Student: The target is antibiotic biosynthesis monooxygenase from Geodermatophilus obscurus, with the sequence: MSFIQIVEMRSRDIEELEALYEKWERATEGTATLRRSILTRDRSDPHQVTVIAFFDSYEAAMQNSRLPETTALAEKAAALAEGPLAFRDLDVLDEHPGTTRVSP

The starting design is a 74-residue minibinder: SLEEIKELEEQTRETLKEIKDKELKKEAEEIFEKAIKKKSKRIAEYMLAYVEAIRKGKQSYEKYKRIVLAMLAN

The two are predicted to dock like this:
């Protein structure tokens, strides 16, 4: 069952966060179980940051969270955030492909 | 401030009393004893998030535990 992890935080240091995730990606090349990660900021509140991370399973997400590099990422992100990081762990129940009109 | 840290520590103690899982409670108490010595607002905030996640039955408690332990190792 596919799995999504949501990380929410407030931060004024979005450029530093981007650099931190880039460093993590390089450090975990070949060992990470992450399929996709999306870094966002709220359109109405640009210091509200949401990270959406995609995994093949809960076990894959737990394997990723145990990597020393991922713990270091979380600690450093915590230093750039106002208040604690918030986590949501989500089982994917269903997924629908988007429909885009394809003209002949 | 030291006053904010003491408030966070008191909330953590109250939350620990509400934890029913004896093994999780014991582990959190051991980590808390180390966390208090650091006198760090950031550590106290994450320690509270850790025990609150345990109390609410959220698996995120393991993520908070790892963050606290990483901070303590510095």
């Amino acid at each position: 069952m596919s799995f999504i992890q949501i990380v929410e935080m407030r931060s004024r240091d979005i450029e530093e966060l981007e650099a931190l995730y880039e460093k993590w990606e390089r450090a975990t090349e070949g060992t990470a179980t992450l399929r996709r990660s999306i870094l966002t900021r709220d359109r109405s509140d640009p210091h509200q940051v949401t990270v959406i991370a995609f995994f093949d399973s809960y076990e894959a997400a737990m394997q990723n969270s145990r990597l020393p590099e991922t713990t270091a990422l979380a600690e450093k992100a915590a230093a750039l955030a106002e208040g604690p990081l918030a986590f949501r762990d989500l089982d994917v129940l269903d997924e629908h492909p988007g429909t885009t009109r394809v003209s002949p | 401030s030291l006053e904010e840290i003491k408030e966070l520590e008191e909330q953590t103690r109250e939350t620990l009393k509400e934890i029913k899982d004896k093994e999780l409670k014991k582990e959190a108490e051991e980590i808390f004893e180390k966390a208090i010595k650091k006198k760090s607002k950031r550590i106290a905030e994450y320690m509270l998030a850790y025990v609150e996640a345990i109390r609410k039955g959220k698996q995120s408690y393991e993520k908070y535990k790892r963050i606290v332990l990483a901070m303590l190792a510095n």

How does it sit?

Tutor: Mainly on its third and fourth helices. From the third, Arg42 hydrogen-bonds to the backbone of target Ala78 and Ala81, while Glu45, Tyr46 and Ala49 surround target Pro84. From the fourth, Ser60, Lys63, Tyr64 and Ile67 gather around target Phe87. Both tyrosines hydrogen-bond to the backbone of target Leu85, and Lys63 forms a salt bridge with target Asp89. Near the binder's end, Ala70 and Asn74 meet target Glu75. Nothing here has been made or tested, so every structure and outcome is computed.

Student: Tyrosine 64 to tryptophan: good idea or bad idea for binding?

Tutor: Bad idea; predicted binding drops sharply. Tyr64 lies against target Leu85 and Phe87, and with tryptophan no reliable pose emerges. The larger ring lacks a hydroxyl, so it may both crowd the site and lose the backbone hydrogen bond.

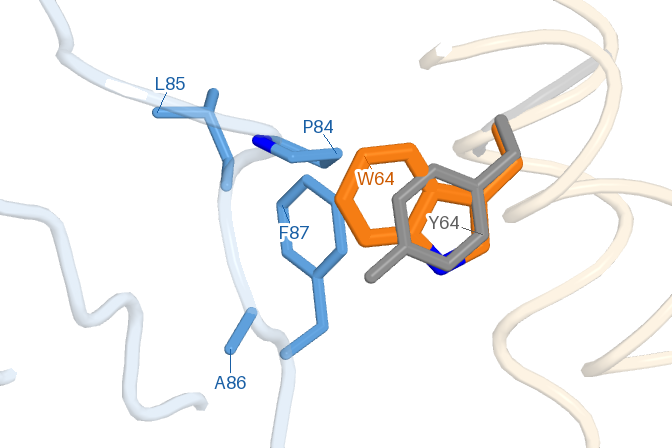
Tyrosine 64 to tryptophan, overlaid on the earlier pose near target Leu85 and Phe87, with the old side chain gray, the new one orange and target residues blue. Here and below, any dashes link polar atoms that lie close in one sampled model; a bond that most other predictions lack is treated as absent in the text.

Student: Does the serine 60 to threonine variant bind less well than the running best?

Tutor: No, it is predicted to bind better, and becomes the running best. Both residues touch target Phe87. Threonine keeps the hydroxyl and adds a methyl group, which may fit more snugly against the ring.

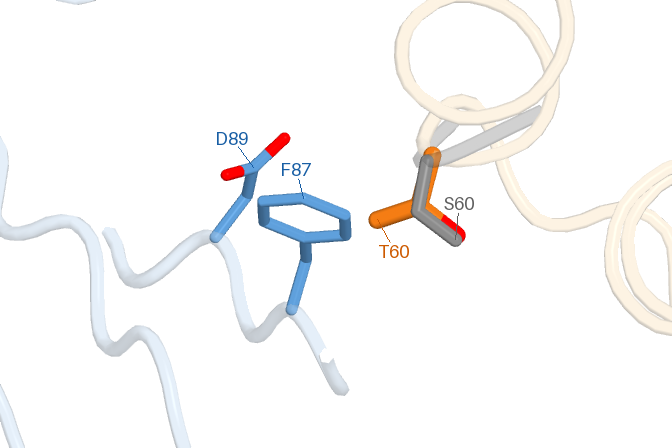
Serine 60 to threonine, with target Phe87 and Asp89.

Student: Does glutamate 45 to methionine, with tyrosine 64 to glutamate, reduce affinity?

Tutor: Yes, predicted affinity falls steeply. The binder can no longer be placed with confidence. Trading an aromatic ring for a charge beside target Leu85 and Phe87 looks costly, but the substitution beside target Pro84 could also contribute.

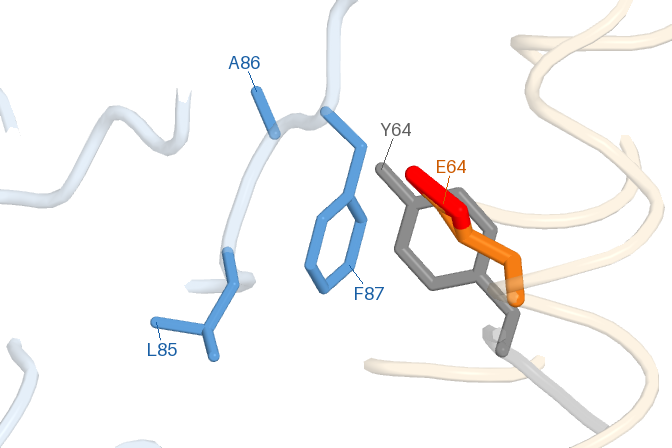
Tyrosine 64 to glutamate, with target Leu85, Ala86 and Phe87.

Student: Is the alanine 49 to lysine variant a stronger binder?

Tutor: No, it is modelled as much weaker. Alanine's methyl group rests on target Pro84, and with lysine the pose becomes uncertain. That close approach probably leaves little room for a long, charged side chain.

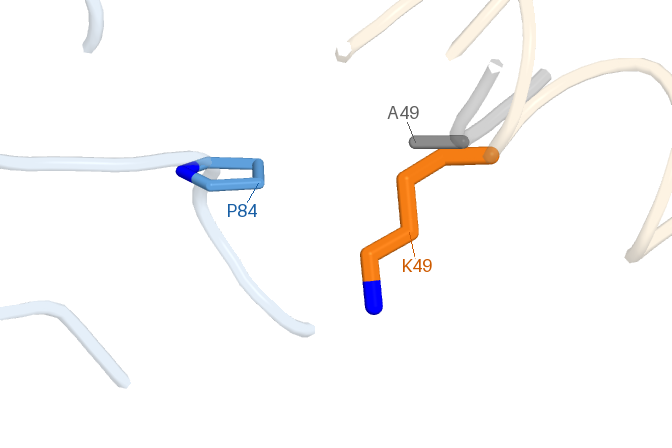
Alanine 49 to lysine, beside target Pro84.

Student: What do you predict for complex formation with glutamine 59 to glutamate and isoleucine 67 to threonine?

Tutor: It is predicted to be strongly disfavoured. Gln59 only grazes target Tyr58, whereas Ile67 nestles against target Ala74 and Phe87. The variant has no dependable pose. I suspect the smaller, more polar threonine, although neither substitution is isolated.

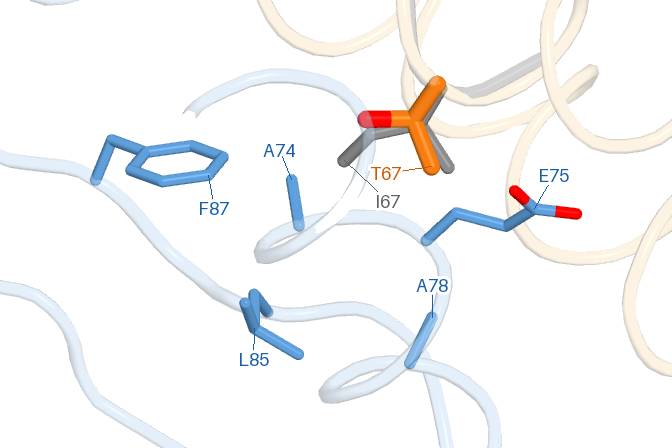
Isoleucine 67 to threonine, with target Ala74, Ala78 and Phe87.

Student: Glutamate 45 to phenylalanine plus alanine 49 to tryptophan: good idea or bad?

Tutor: Bad; computed binding is far weaker. Both original residues touch target Pro84, and the variant finds no clear placement. Aromatic rings can stack on proline, but these may be too bulky together.

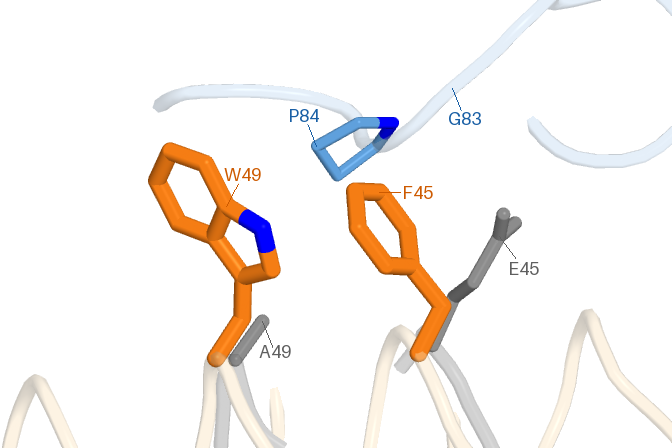
Glutamate 45 to phenylalanine and alanine 49 to tryptophan, with target Gly83 and Pro84.

Student: Does the tyrosine 46 to glutamate variant bind less well?

Tutor: Yes, far less well in the prediction. Tyr46 covers target Ala78 and Pro84 and hydrogen-bonds to the backbone of target Leu85. Glutamate is shorter, charged and unable to offer that broad ring, which may explain why no convincing pose remains.

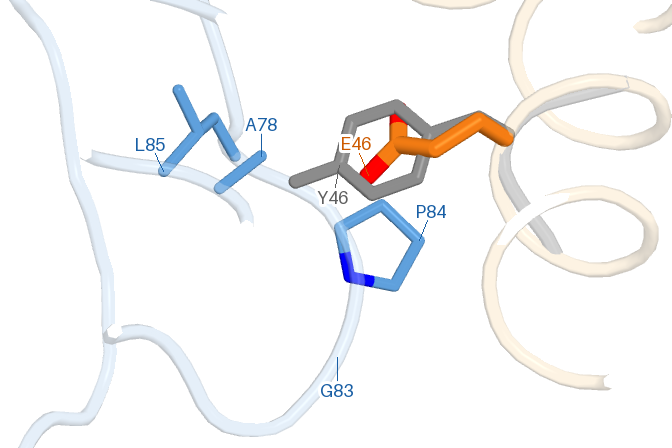
Tyrosine 46 to glutamate, overlaid on the earlier pose near target Ala78, Pro84 and Leu85.

Student: Does glutamate 45 to tyrosine reduce affinity?

Tutor: Yes, expected affinity drops greatly. Glu45 leans on target Pro84, and this substitution alone leaves the binder without a reliable position. That modest contact doesn't explain so large an effect.

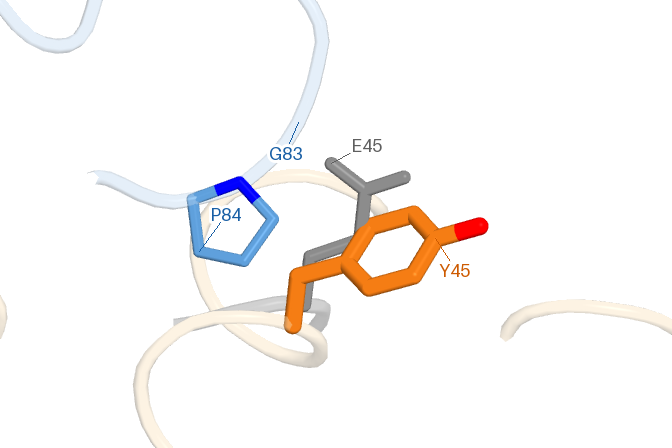
Glutamate 45 to tyrosine, with target Gly83 and Pro84.

Student: Is the variant with alanine 49 to valine and lysine 63 to phenylalanine stronger?

Tutor: No, it is predicted to be weaker. Val49 still touches target Pro84. Phe63 keeps target Phe87 and reaches target Gln5, Met62 and Ser65, while binder Arg66 gains contact with the target's own Arg66. But the salt bridge to target Asp89 is gone. That loss, or valine's bulk, may outweigh the added packing.

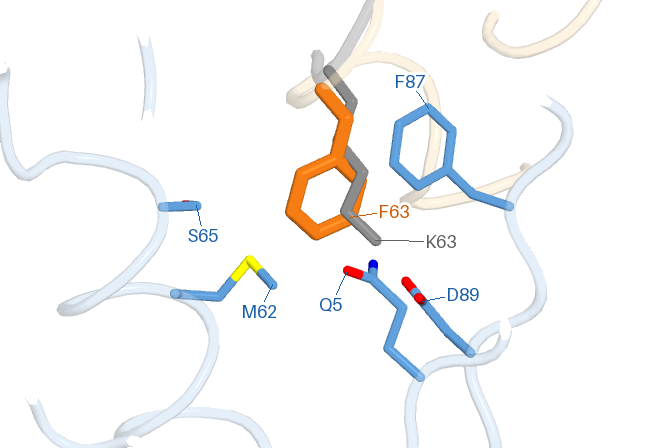
Lysine 63 to phenylalanine, with target Gln5, Met62, Ser65, Phe87 and Asp89.

Student: How would arginine 42 to aspartate, with threonine 60 back to serine, affect complex formation?

Tutor: It is predicted to be heavily disfavoured. In the running best, Arg42 rests against target Ala79 and Thr60 against target Phe87; the variant's placement is unresolved. Serine surrenders the earlier gain, and aspartate may be repelled by backbone carbonyls at the end of the target's helix.

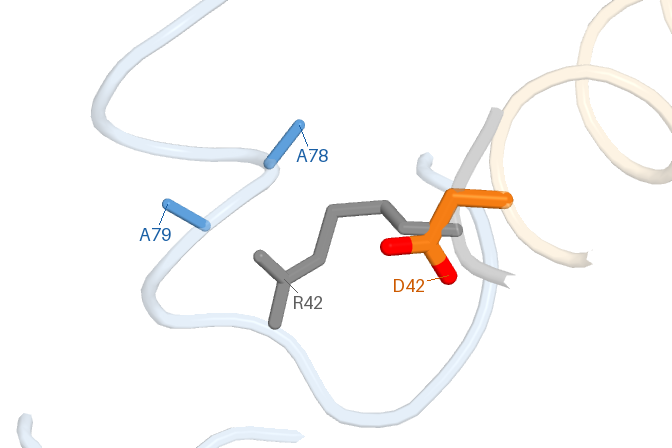
Arginine 42 to aspartate, with target Ala78 and Ala79.

Student: Glutamate 45 to lysine: good or bad for binding?

Tutor: Bad, with a large predicted loss. No trustworthy pose remains, although lysine also has a flexible stem that could lie against target Pro84. The charge reversal may matter, but the contacts don't show why.

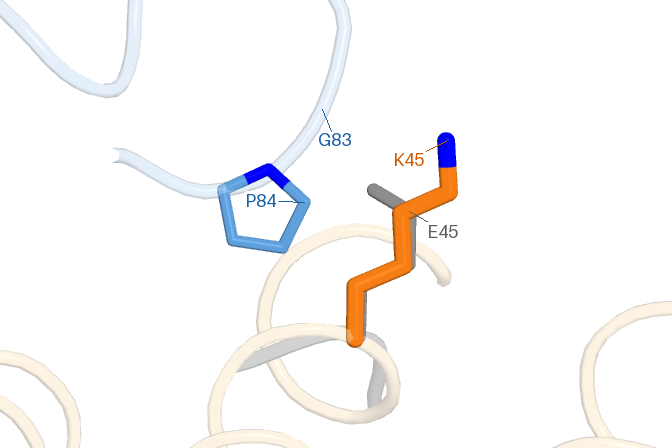
Glutamate 45 to lysine, with target Gly83 and Pro84.

Student: With arginine 42 to tyrosine and glutamate 45 to glutamine, does it bind less well?

Tutor: Yes, modelled binding is much poorer. The original residues meet target Ala79 and Pro84, and the variant has no settled pose. Both charges disappear and a rigid ring replaces flexible arginine, so the cause can't be singled out.

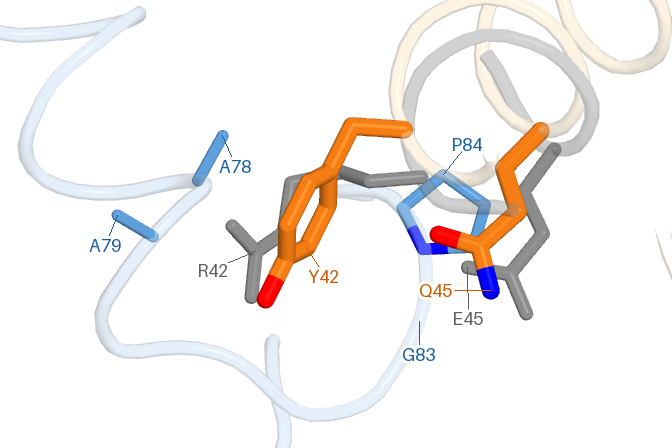
Arginine 42 to tyrosine and glutamate 45 to glutamine, with target Ala78, Ala79, Gly83 and Pro84.

Student: Do glutamate 45 to aspartate and alanine 49 to lysine reduce affinity?

Tutor: Yes, severely, by prediction. Both flank target Pro84, and the binder again lacks a definite placement. Lys49 does that much damage alone, so we learn little about aspartate beyond its failure to rescue the design.

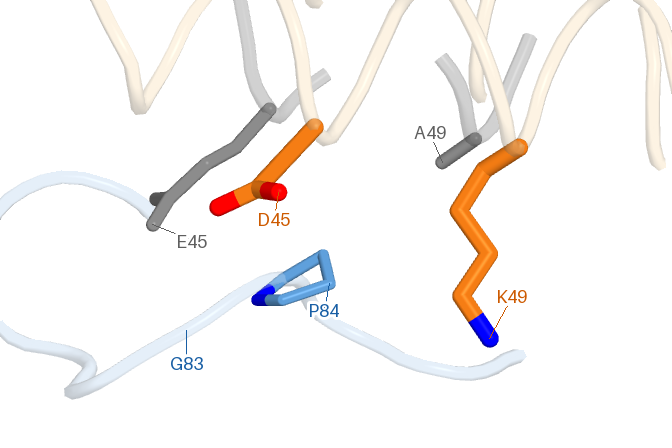
Glutamate 45 to aspartate and alanine 49 to lysine, with target Gly83 and Pro84.

Student: Is it a stronger binder with tyrosine 64 to valine and alanine 70 to histidine?

Tutor: No, it is expected to be far weaker. The pose is too uncertain to read contacts from. Valine cannot supply tyrosine's ring or its hydrogen bond to target Leu85, though histidine replacing the small residue beside target Glu75 may share the blame.

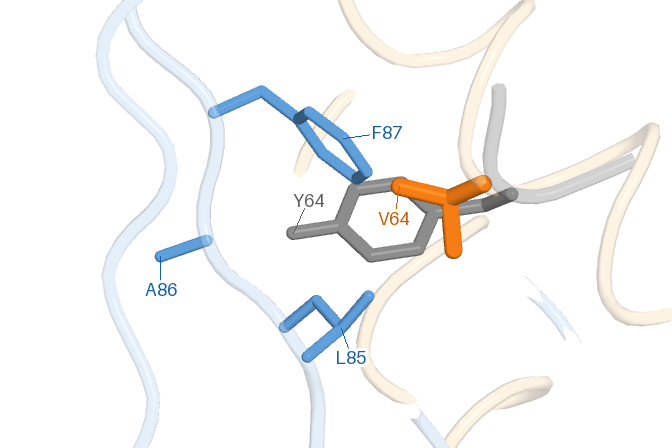
Tyrosine 64 to valine, with target Leu85, Ala86 and Phe87.

Student: What happens to complex formation with arginine 42 to lysine and glutamine 59 to aspartate?

Tutor: It is predicted to be favoured, and both substitutions join Thr60 in the running best. Where Arg42 rests on target Ala79, Lys42 hydrogen-bonds to the backbone of target Ala78 and Ala81, as arginine does in the starting design. A positive group suits the carbonyls at a helix end. Asp59, like glutamine, only brushes target Tyr58, so lysine is the likelier contributor, though that isn't established.

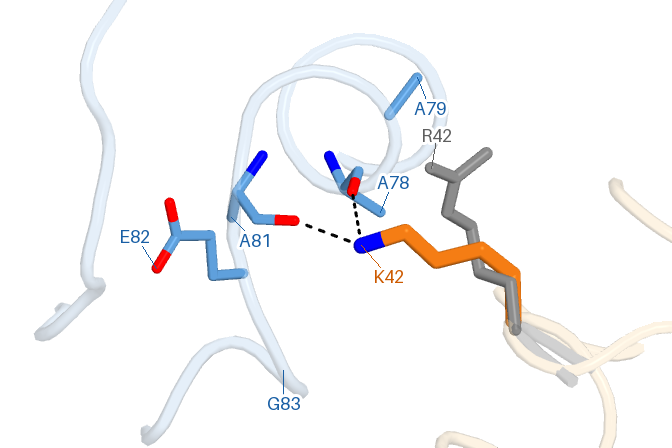
Arginine 42 to lysine, with target Ala78, Ala79 and Ala81.

Student: Lysine 42 to tyrosine plus threonine 60 to lysine: good idea or bad?

Tutor: Bad; predicted binding plunges. No credible pose remains. Tyrosine removes the positive group facing the backbone of target Ala78 and Ala81, while lysine puts a long chain where compact threonine meets target Phe87. Either could be responsible.

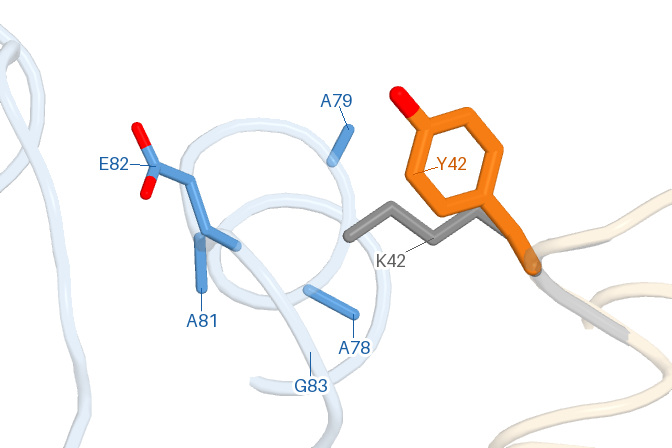
Lysine 42 to tyrosine, overlaid on the earlier pose near target Ala78, Ala79 and Ala81.

Student: Does the variant with lysine 22 to glutamate and lysine 63 to histidine bind less well?

Tutor: No, computed binding improves, and both enter the running best. Position 22, in the second helix, has no lasting target contact either way. His63 exchanges the salt bridge for hydrogen bonds to target Gln5 and Asp89, and packs against target Met62, Phe87 and Asp89. Unlike phenylalanine, its ring combines packing with hydrogen bonding. That plausibly explains the gain, but an indirect effect of Glu22 remains possible.

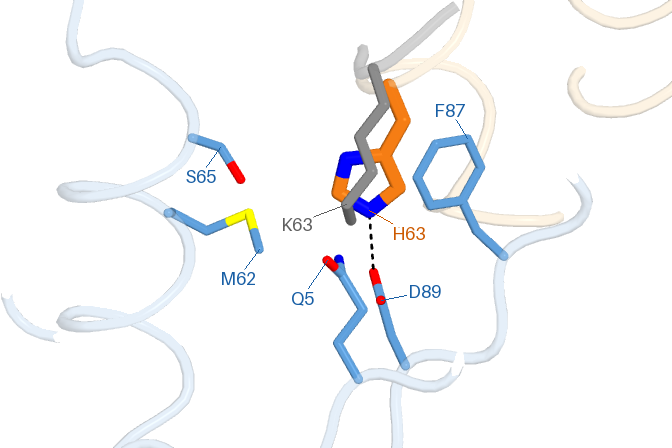
Lysine 63 to histidine, with target Gln5, Met62, Phe87 and Asp89.

Student: Do glutamate 45 to glutamine and alanine 70 to tyrosine reduce affinity?

Tutor: Yes, predicted affinity falls, and neither is kept. Ala70 now only skims target Thr71 and Glu75, whereas Tyr70 lies against both and target Ala72. However, binder Asn74 loses its hydrogen bond to target Glu75, and Gln45 hardly reaches target Pro84. The new packing apparently doesn't compensate.

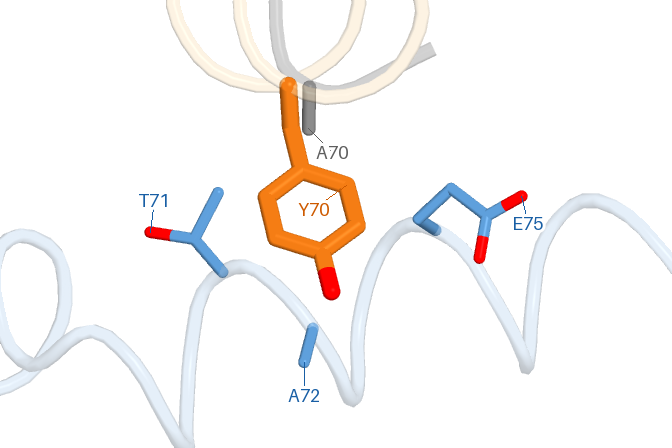
Alanine 70 to tyrosine, with target Thr71, Ala72 and Glu75.

Student: Which design is best overall?

Tutor: The one carrying Glu22, Lys42, Asp59, Thr60 and His63. It is predicted to bind far better than the start, with a confidently modelled interface. Its sequence is: SLEEIKELEEQTRETLKEIKDEELKKEAEEIFEKAIKKKSKKIAEYMLAYVEAIRKGKDTYEHYKRIVLAMLAN

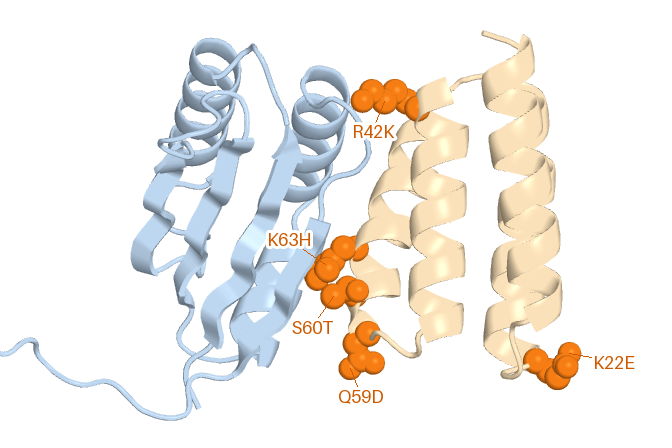
The final complex, with the target pale blue, the binder pale orange and side chains that differ from the start as orange spheres.

Student: So what does this target want from a binder?

Tutor: The predictions favour close packing around target Pro84, Leu85 and Phe87, secured by hydrogen bonds. On the binder, that means tyrosines at 46 and 64, whose rings pack while they bond to the Leu85 backbone, small alanine at 49 and hydrophobic isoleucine at 67. Threonine is preferred to serine at 60. Glutamate is the safest choice at 45, since every variant replacing it fares worse, for reasons that remain unclear.

Around that core, the favoured design has a flexible positive residue at 42, facing the backbone of target Ala78 and Ala81, and a polar ring at 63 for target Gln5 and Asp89, though each arrives with another substitution. Binder Met71 and Asn74 hold target Glu75.

The predictions argue against replacing either tyrosine or adding bulk beside target Pro84. More tentatively, they discourage acidic or aromatic residues at 42, polarity at 67, large rings at 70, and extra packing that comes at the cost of a salt bridge or hydrogen bond.